# Sequential substitutions in a helical minibinder against an MmcQ/YjbR family protein

The target was an MmcQ/YjbR family DNA-binding protein from Actinomycetes; the sequence used may be a single domain of it.

Target sequence: MAERPEVPAALLRRIRTVIDRFPECIEQDAWIGVCWRIRQQTVAHVFGGEDQLFRITFRAEPDEVAAFEHLGPPYFKTDWGSNVVGLVLDRETDWRELRELLTDSYCIQAPMKLAGRLRRPS

The starting design was a minibinder of 78 residues.

Starting design: MSRSEEVRELFRRAYDRFKASGNTDDFGSLMYVLEKDKNNPLYQALKEAQDALESGSIEEKAAIVEEIVRVYREYARQ

Computed backbone of the complex, before any changes:
Amino acid sequence: MAERPEVPAALLRRIRTVIDRFPECIEQDAWIGVCWRIRQQTVAHVFGGEDQLFRITFRAEPDEVAAFEHLGPPYFKTDWGSNVVGLVLDRETDWRELRELLTDSYCIQAPMKLAGRLRRPS
Amino acid sequence: MSRSEEVRELFRRAYDRFKASGNTDDFGSLMYVLEKDKNNPLYQALKEAQDALESGSIEEKAAIVEEIVRVYREYARQ
């Protein structure tokens, strides 16, 4: 059977450089891959698929969800969650943009007080 | 682990975590596990349940989880 690959340590380290700034955001092993949560709300989830590619999912505002769905690959709309979008990661991934997307996801999920702390001391 | 063993273990974890804390994330993981079998009644039940699981009251979530359990039991009789 085709197994889903474990997320490489280097990829986790790269994602952590973004997420470690997020107040009270906790990294947890998921059934598939690794996720980051704030107050039990998922901010990001990175995992391997049976296609041997890695993807990261994040939350987006409704107009952003529609825009990503229209844009198509490397973005995709997940079957789970009304506001969850995925990005297939590869060598062309724009990590500067991904940082902003993960930051926006955190701000959607976090209490306003915590999200304000992240934006204010920029 | 076979696909059916994986589904069984993940369902148990999803249910246990829901009962412990109201967390529904593992039901989303279960949809990823079942994604190549979209005709599966369990997959379809999860897809229909996602709005309630995501944004429902605790009572609405509990009701939909019990419906998913019913569908799961049919699946598990393989």

All structures and binding outcomes described here were computed; none was measured in an experiment.

In its modelled pose, the starting design laid three helices against the target. Helix 1 ran along the target's W31, which was touched by the binder's E6, E9, L10 and R13, while R3 formed a salt bridge with the target's E50 and E6 formed one with its R4. Helix 2 placed D25 beside the target's R37, M31 against its D79 and W80, and Y32 against its F47. On helix 3, Q50 and L53 met the target's W80, Y43 met its D79, and E54 paired with its R59. Each mutant below was built on the best design so far, and its substitutions were kept only if it was predicted to surpass that design.

1. The first mutant carried R3H and E6F, both on helix 1. R3 had formed a salt bridge with the target's E50, close to the like-charged R4. E6 had paired with that R4 and had also contacted and hydrogen-bonded W31. The mutant was predicted to bind far worse, and the starting design was retained. No reliable pose was obtained, so the new contacts are unknown. A likely factor is charge: E6F removed the negative partner of the target's R4.

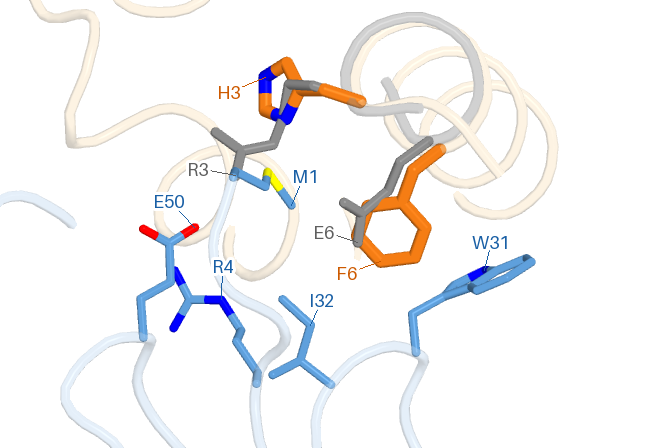
Close-up of E6F and R3H, with the old side chains in gray, the new ones in orange and the target's M1, R4, W31, I32 and E50 in blue. The close-ups each come from a single predicted structure, whose polar contacts are dashed; the description keeps to bonds found in a majority of the models.

2. The second mutant combined M1R, at the N-terminus, with G28A on helix 2. M1 had made no steady contact, and G28 had only grazed the target's W80. The pair was predicted to be advantageous, a plain gain, and both substitutions were carried forward. R1 came only marginally near W31, whereas A28 now rested against W80. Elsewhere, R17 and N23 gained hydrogen bonds to the target's D29 backbone and Q28, while E6 lost its salt bridge with R4. The added methyl of A28 probably helped by offering W80 more nonpolar surface, although M1R was not tested separately.

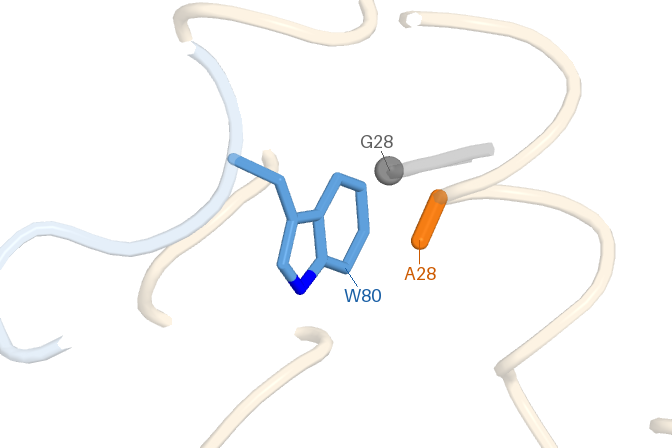
Close-up of G28A, with the target's W80.

3. The next mutant joined L10A on helix 1 to Y32F on helix 2. L10 had lain against the target's W31. Y32 had contacted I32, H45, F47 and W80, and its backbone had hydrogen-bonded R4. The mutant was predicted to bind far more weakly, and the best design so far stood. Its pose was too uncertain to show new contacts. L10A removed nonpolar bulk and Y32F removed a hydroxyl; either loss might have contributed, but the pair does not separate them.

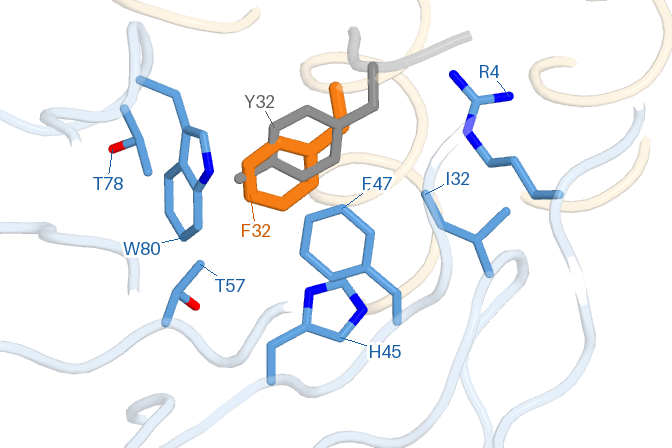
Close-up of Y32F, with the target's R4, I32, H45, F47, T57, T78 and W80.

4. Here R13F on helix 1 was paired with N23Q in the loop before helix 2. R13 had contacted the target's W31, and N23 had hydrogen-bonded its Q28. A large loss was predicted, so neither substitution was adopted. The model gave no dependable placement from which to read contacts. Glutamine keeps the amide of asparagine but is longer, so a poorer fit near Q28 is one possible reason; R13F could equally have been involved.

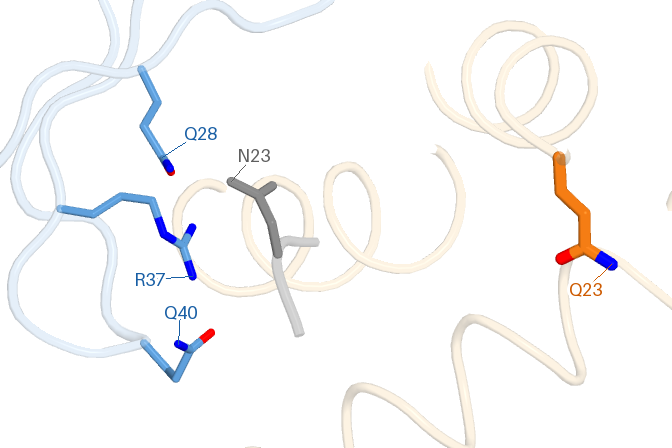
Close-up of N23Q, the variant laid onto the earlier design's pose, with the target's Q28, R37 and Q40.

5. This mutant brought together R17K on helix 1 and S29I on helix 2. R17 had hydrogen-bonded the backbone of the target's D29. S29 had touched W31 and hydrogen-bonded the backbone of I32. The combination was predicted to be severely damaging, and the best design so far remained in place. Again no trustworthy pose emerged. The likeliest explanation lies in polarity: isoleucine has no side-chain group that could replace the serine's hydrogen bond. The share due to R17K is unknown.

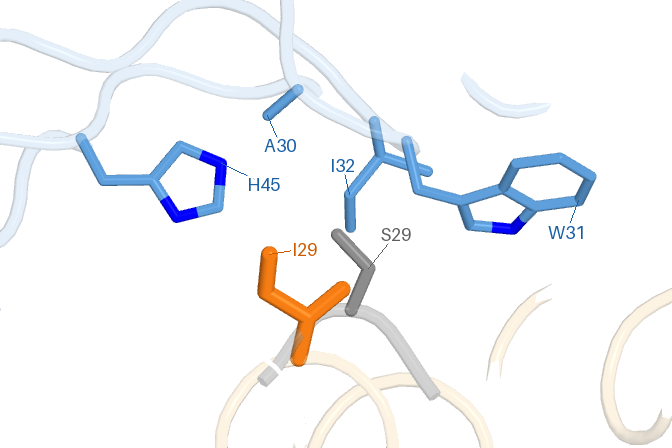
Close-up of S29I, with the target's A30, W31, I32 and H45.

6. In this mutant, L10A and R13F were made together on helix 1. Both original residues had lain against the target's W31. The mutant was predicted to bind far more tightly, and both substitutions were carried forward. A10 kept a contact with W31, and F13 touched both A30 and W31. Elsewhere, D25 gained a salt bridge with R59 and a hydrogen bond to the backbone of T42, while N23 lost its bond to Q28. An aromatic, uncharged side chain probably suited W31 better than arginine. Each substitution had failed earlier with a different partner, so the gain belongs to the pair.

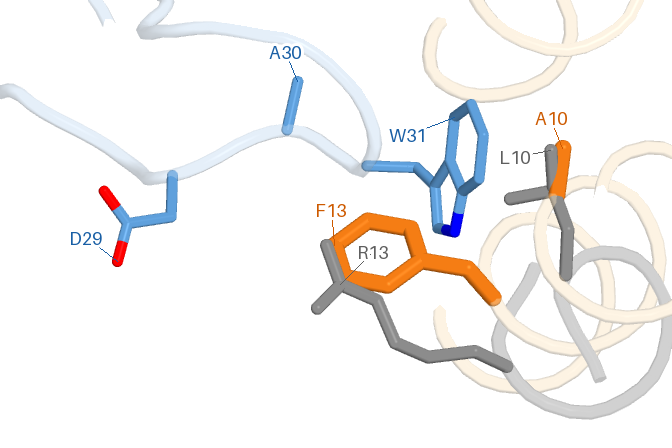
Close-up of R13F and L10A, with the target's D29, A30 and W31.

7. N23Q was then combined with V65I on helix 4. In the new best design, N23 lay only at the fringe of the target's R37 and Q40, and V65 made no steady contact. The mutant was expected to reduce affinity greatly, and it was set aside. No confident arrangement was available for either new side chain. The earlier contacts were too slight to explain so large a loss.

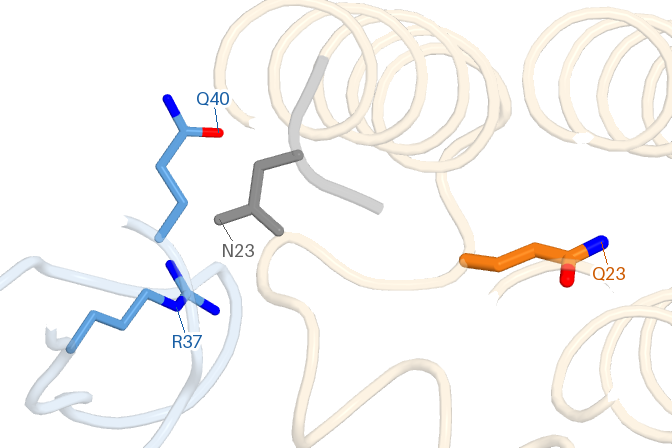
Close-up of N23Q, the variant laid onto the earlier design's pose, with the target's R37 and Q40.

8. Two helix 2 residues changed in this mutant, through M31Y and E35V. M31 had covered the target's D79 and W80, while E35 had stood near D79, a residue of like charge. The prediction was a large loss, and the best design so far was kept. Y31 still met D79 and W80, and V35 made no steady contact. However, D25 lost its salt bridge with R59, and Y43 and K47 lost contacts with D79. Relieving the like charge did not compensate; the bulkier ring at position 31 may have disturbed its surroundings.

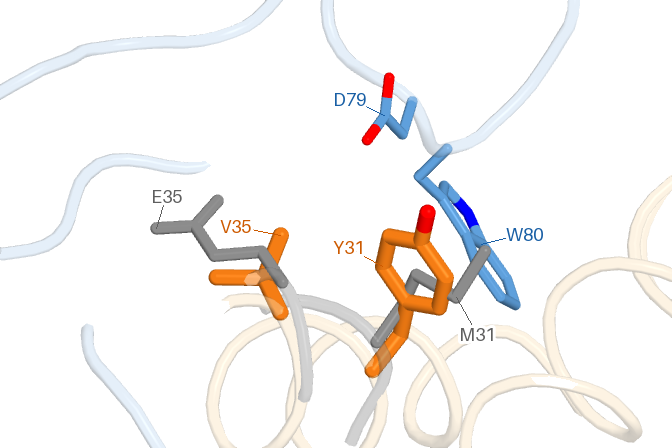
Close-up of M31Y and E35V, with the target's D79 and W80.

9. The following mutant contained E6F and F13V on helix 1. E6 had touched the target's W31 while lying near the like-charged E50, and F13 had covered A30 and W31. This pair was predicted to bind far worse and was not adopted. The new side chains could not be placed with confidence. Valine is smaller than phenylalanine and lacks its aromatic ring, which probably weakened the surface offered to W31, although E6F may also have contributed.

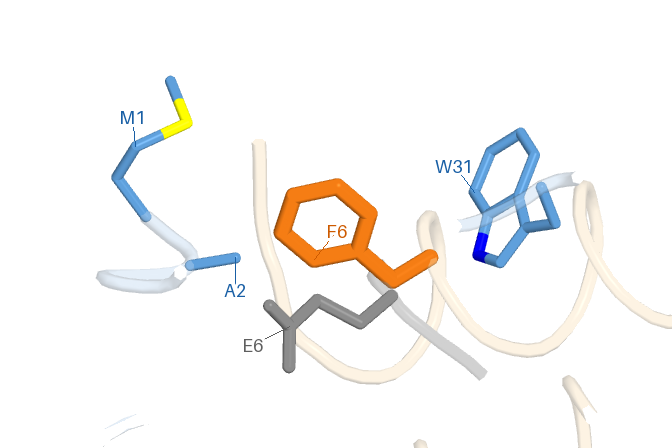
Close-up of E6F, with the target's M1, A2 and W31.

10. R3W on helix 1 accompanied A28Y on helix 2. R3 had formed a salt bridge with the target's E50, and A28 had rested on W80. The mutant was predicted to bind worse, a plain loss, leaving the best design so far unchanged. W3 made no steady contact, so the salt bridge disappeared. Y28 reached H45, F47 and W80, but Y32 gave up its contacts with H45 and W80. The larger tyrosine thus seems to have taken over surface that Y32 already used.

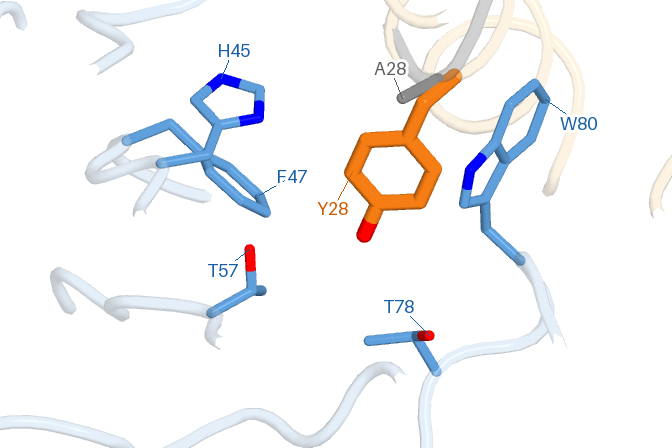
Close-up of A28Y, with the target's H45, F47, T57, T78 and W80.

11. F27L on helix 2 was tested with Q50R on helix 3. F27 had contacted the target's W80; Q50 had done the same while hydrogen-bonding the backbone of D79 and G81. The pair was predicted to be strongly damaging, and it was discarded. L27 kept its contact with W80. R50 touched W80 and G81 but lost both hydrogen bonds and came close to the target's R59. Like charges there offer a plausible reason, though F27L cannot be excluded.

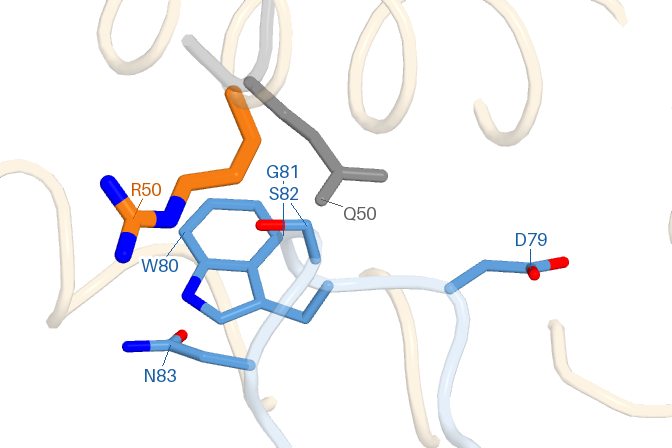
Close-up of Q50R, with the target's D79, W80, G81, S82 and N83.

12. F13Q on helix 1 and K38H in the loop after helix 2 formed the next mutant. F13 had lain against the target's A30 and W31, and K38 had formed a salt bridge with D79. A large predicted loss followed, and the best design so far stayed as it was. No pose was firm enough to interpret. Glutamine is polar and not aromatic, so it was probably a poor substitute beside W31; K38H might have weakened the charge pairing as well.

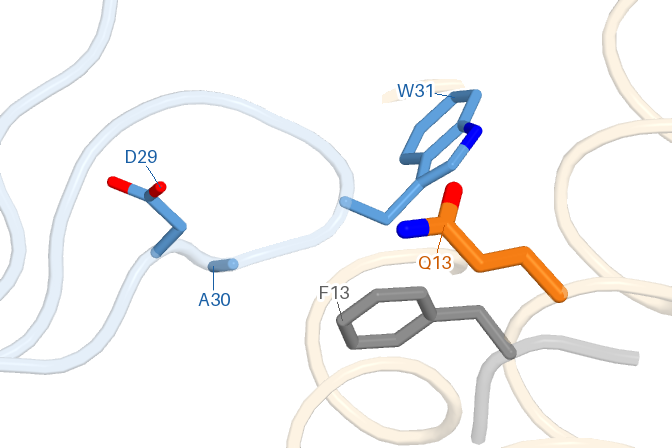
Close-up of F13Q, with the target's D29, A30 and W31.

13. This mutant paired F13Y on helix 1 with Y43M on helix 3. F13 had covered the target's A30 and W31, while Y43 had touched and hydrogen-bonded D79. Together the substitutions were predicted to be tolerated, with affinity about unchanged, and they were not carried forward. Y13 kept both contacts and added a hydrogen bond to the backbone of D29. M43 still touched D79 but lost the hydrogen bond, while K47 gained a salt bridge there. Retaining the aromatic ring at position 13 probably helped preserve binding.

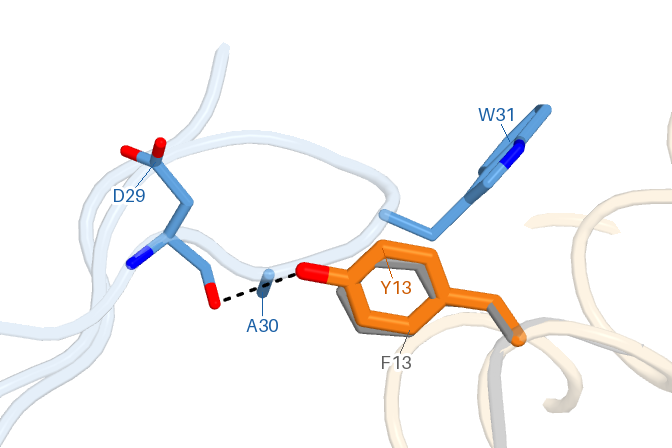
Close-up of F13Y, with the target's D29, A30 and W31.

14. R1M at the N-terminus was combined with Y75W on helix 4. R1 had only skirted the target's E3 and W31, and Y75 had made no steady contact. The mutant was predicted to bind about equally well, so the best design so far was retained. M1 now lay against W31, while W75 remained without a steady contact. Both positions were marginal to the interface, which fits the lack of change.

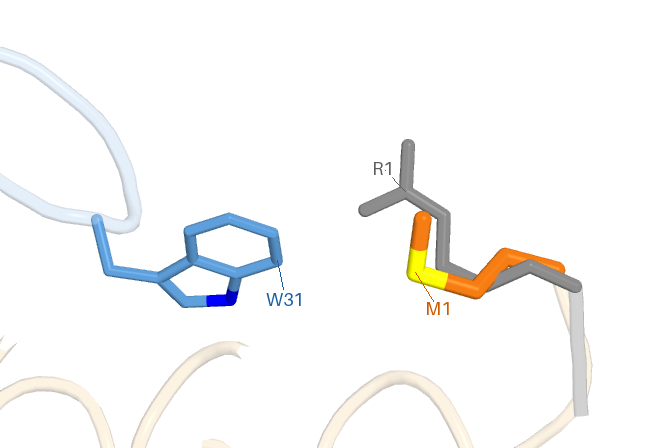
Close-up of R1M, with the target's W31.

15. M31F on helix 2 was made alongside L53I on helix 3. M31 had contacted the target's D79 and W80, and L53 had contacted W80. The pair was expected to reduce affinity plainly and was rejected. Both new residues kept the contacts of the old ones, and S29 gained one with I32. Y43, however, lost its contact with D79, and K47 its hydrogen bond to the backbone there. Those losses may account for the result, but the cause of the shift is unclear.

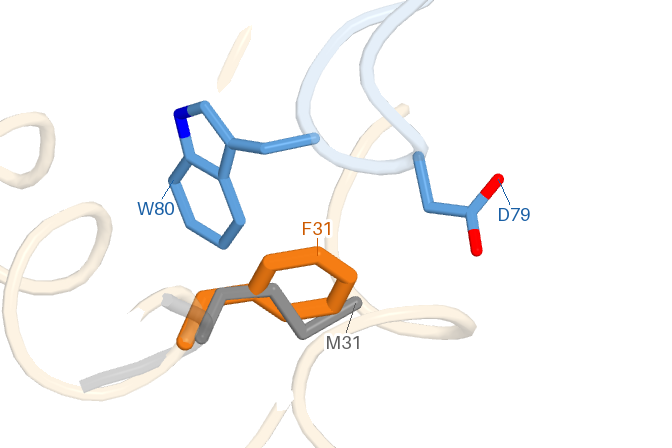
Close-up of M31F, with the target's D79 and W80.

16. The next mutant held R1L at the N-terminus and S29Y on helix 2. R1 had been peripheral, near the target's E3 and W31. S29 had touched W31 and hydrogen-bonded the backbone of I32. Binding was predicted to be far weaker, and neither substitution was kept. L1 made only slight contact with the target's M1. Y29 reached A30, H45 and W80 and hydrogen-bonded H45, but F27 and L53 lost W80, and Y32 lost H45. The much larger side chain probably displaced its neighbors.

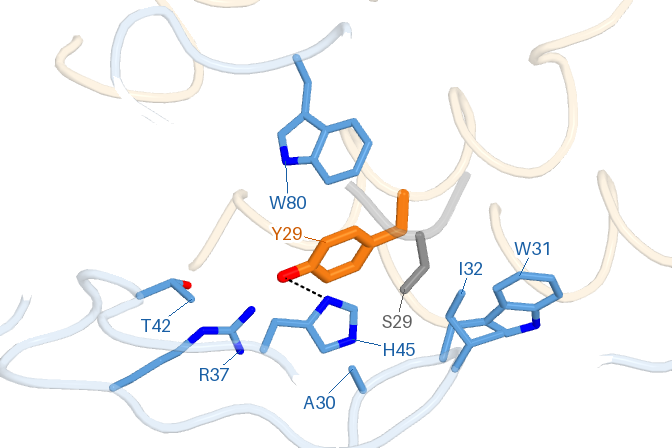
Close-up of S29Y, with the target's A30, W31, I32, R37, T42, H45 and W80.

17. Y32H on helix 2 was joined by E54Q on helix 3. Y32 had covered the target's H45, F47 and W80; E54 had touched G81 and hydrogen-bonded S82 through both its side chain and its backbone. The mutant was predicted to bind far worse, and the best design so far held. H32 kept only F47, while Q54 touched W80 and lost its bonds to S82. D25, S29 and K47 also lost hydrogen bonds. Histidine's smaller, more polar ring probably covered this surface less well.

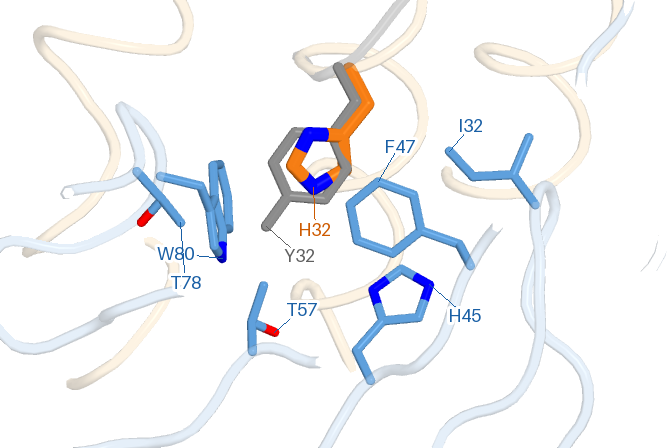
Close-up of Y32H, with the target's I32, H45, F47, T57, T78 and W80.

18. The last mutant carried E6Y on helix 1 and E54Y on helix 3. E6 had touched the target's W31 near the like-charged E50, and E54 had contacted G81 and S82 as before. A plain loss was predicted, so the substitutions were not adopted. Y6 met M1 and W31, and Y54 met R59 and hydrogen-bonded N83 and Q109. These gains came with the loss of E54's bonds to S82 and of the salt bridge between R3 and the target's E50. The contacts alone do not settle which change mattered more.

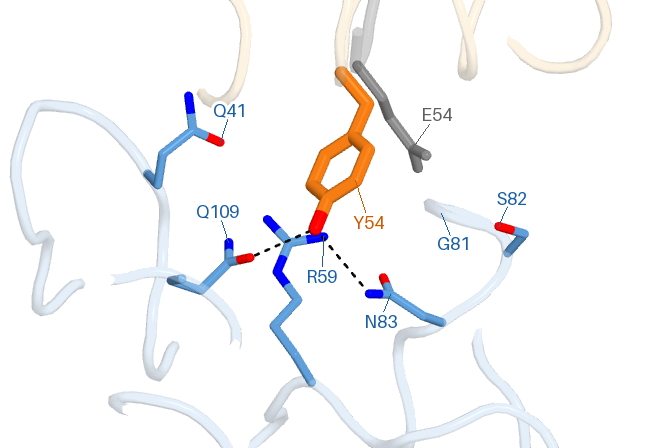
Close-up of E54Y, with the target's Q41, R59, G81, S82, N83 and Q109.

The overall best was therefore the sixth mutant, which carried M1R, L10A, R13F and G28A. It was predicted to bind far more tightly than the starting design.

Final design: RSRSEEVREAFRFAYDRFKASGNTDDFASLMYVLEKDKNNPLYQALKEAQDALESGSIEEKAAIVEEIVRVYREYARQ

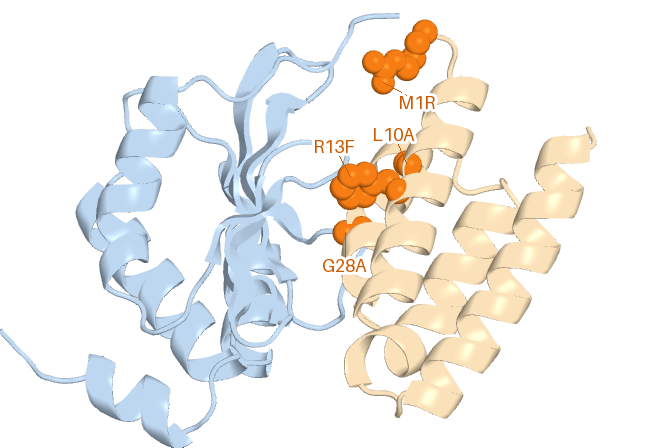
The whole final complex, with the target in pale blue, the binder in pale orange and the side chains that differ from the start as orange spheres.

The predictions favored a binder that covered two tryptophans of the target, W31 and W80, and ringed them with polar contacts. Against W31, position 13 favored an aromatic side chain: phenylalanine was part of the largest gain and tyrosine was tolerated, whereas mutants with valine or glutamine there fared far worse. Alanine at position 10 was favorable only alongside F13. Around W80, position 28 favored a small alanine over tyrosine, and Y32 was best left intact, since both mutants that altered it lost heavily. M31, F27 and L53 supplied further nonpolar contact, and no replacement tried there helped.

Among the polar positions, the predictions favored keeping a small serine at 29, glutamine at 50, and the acidic E54 near S82. Positive charge was favored at R3, facing the target's E50, and at K38, facing its D79; D25 and D26 supplied the negative charge for its R59 and R37. Aromatic replacements of E6 never helped, and N23Q accompanied a large loss both times.

The patterns to avoid were bulky side chains at 28 and 29, a positive charge at 50 close to the target's R59, and the loss of aromatic character at 13. Because substitutions were always made in pairs, these lessons remain inferences about each position, and testing the changes singly would be the natural way to check them.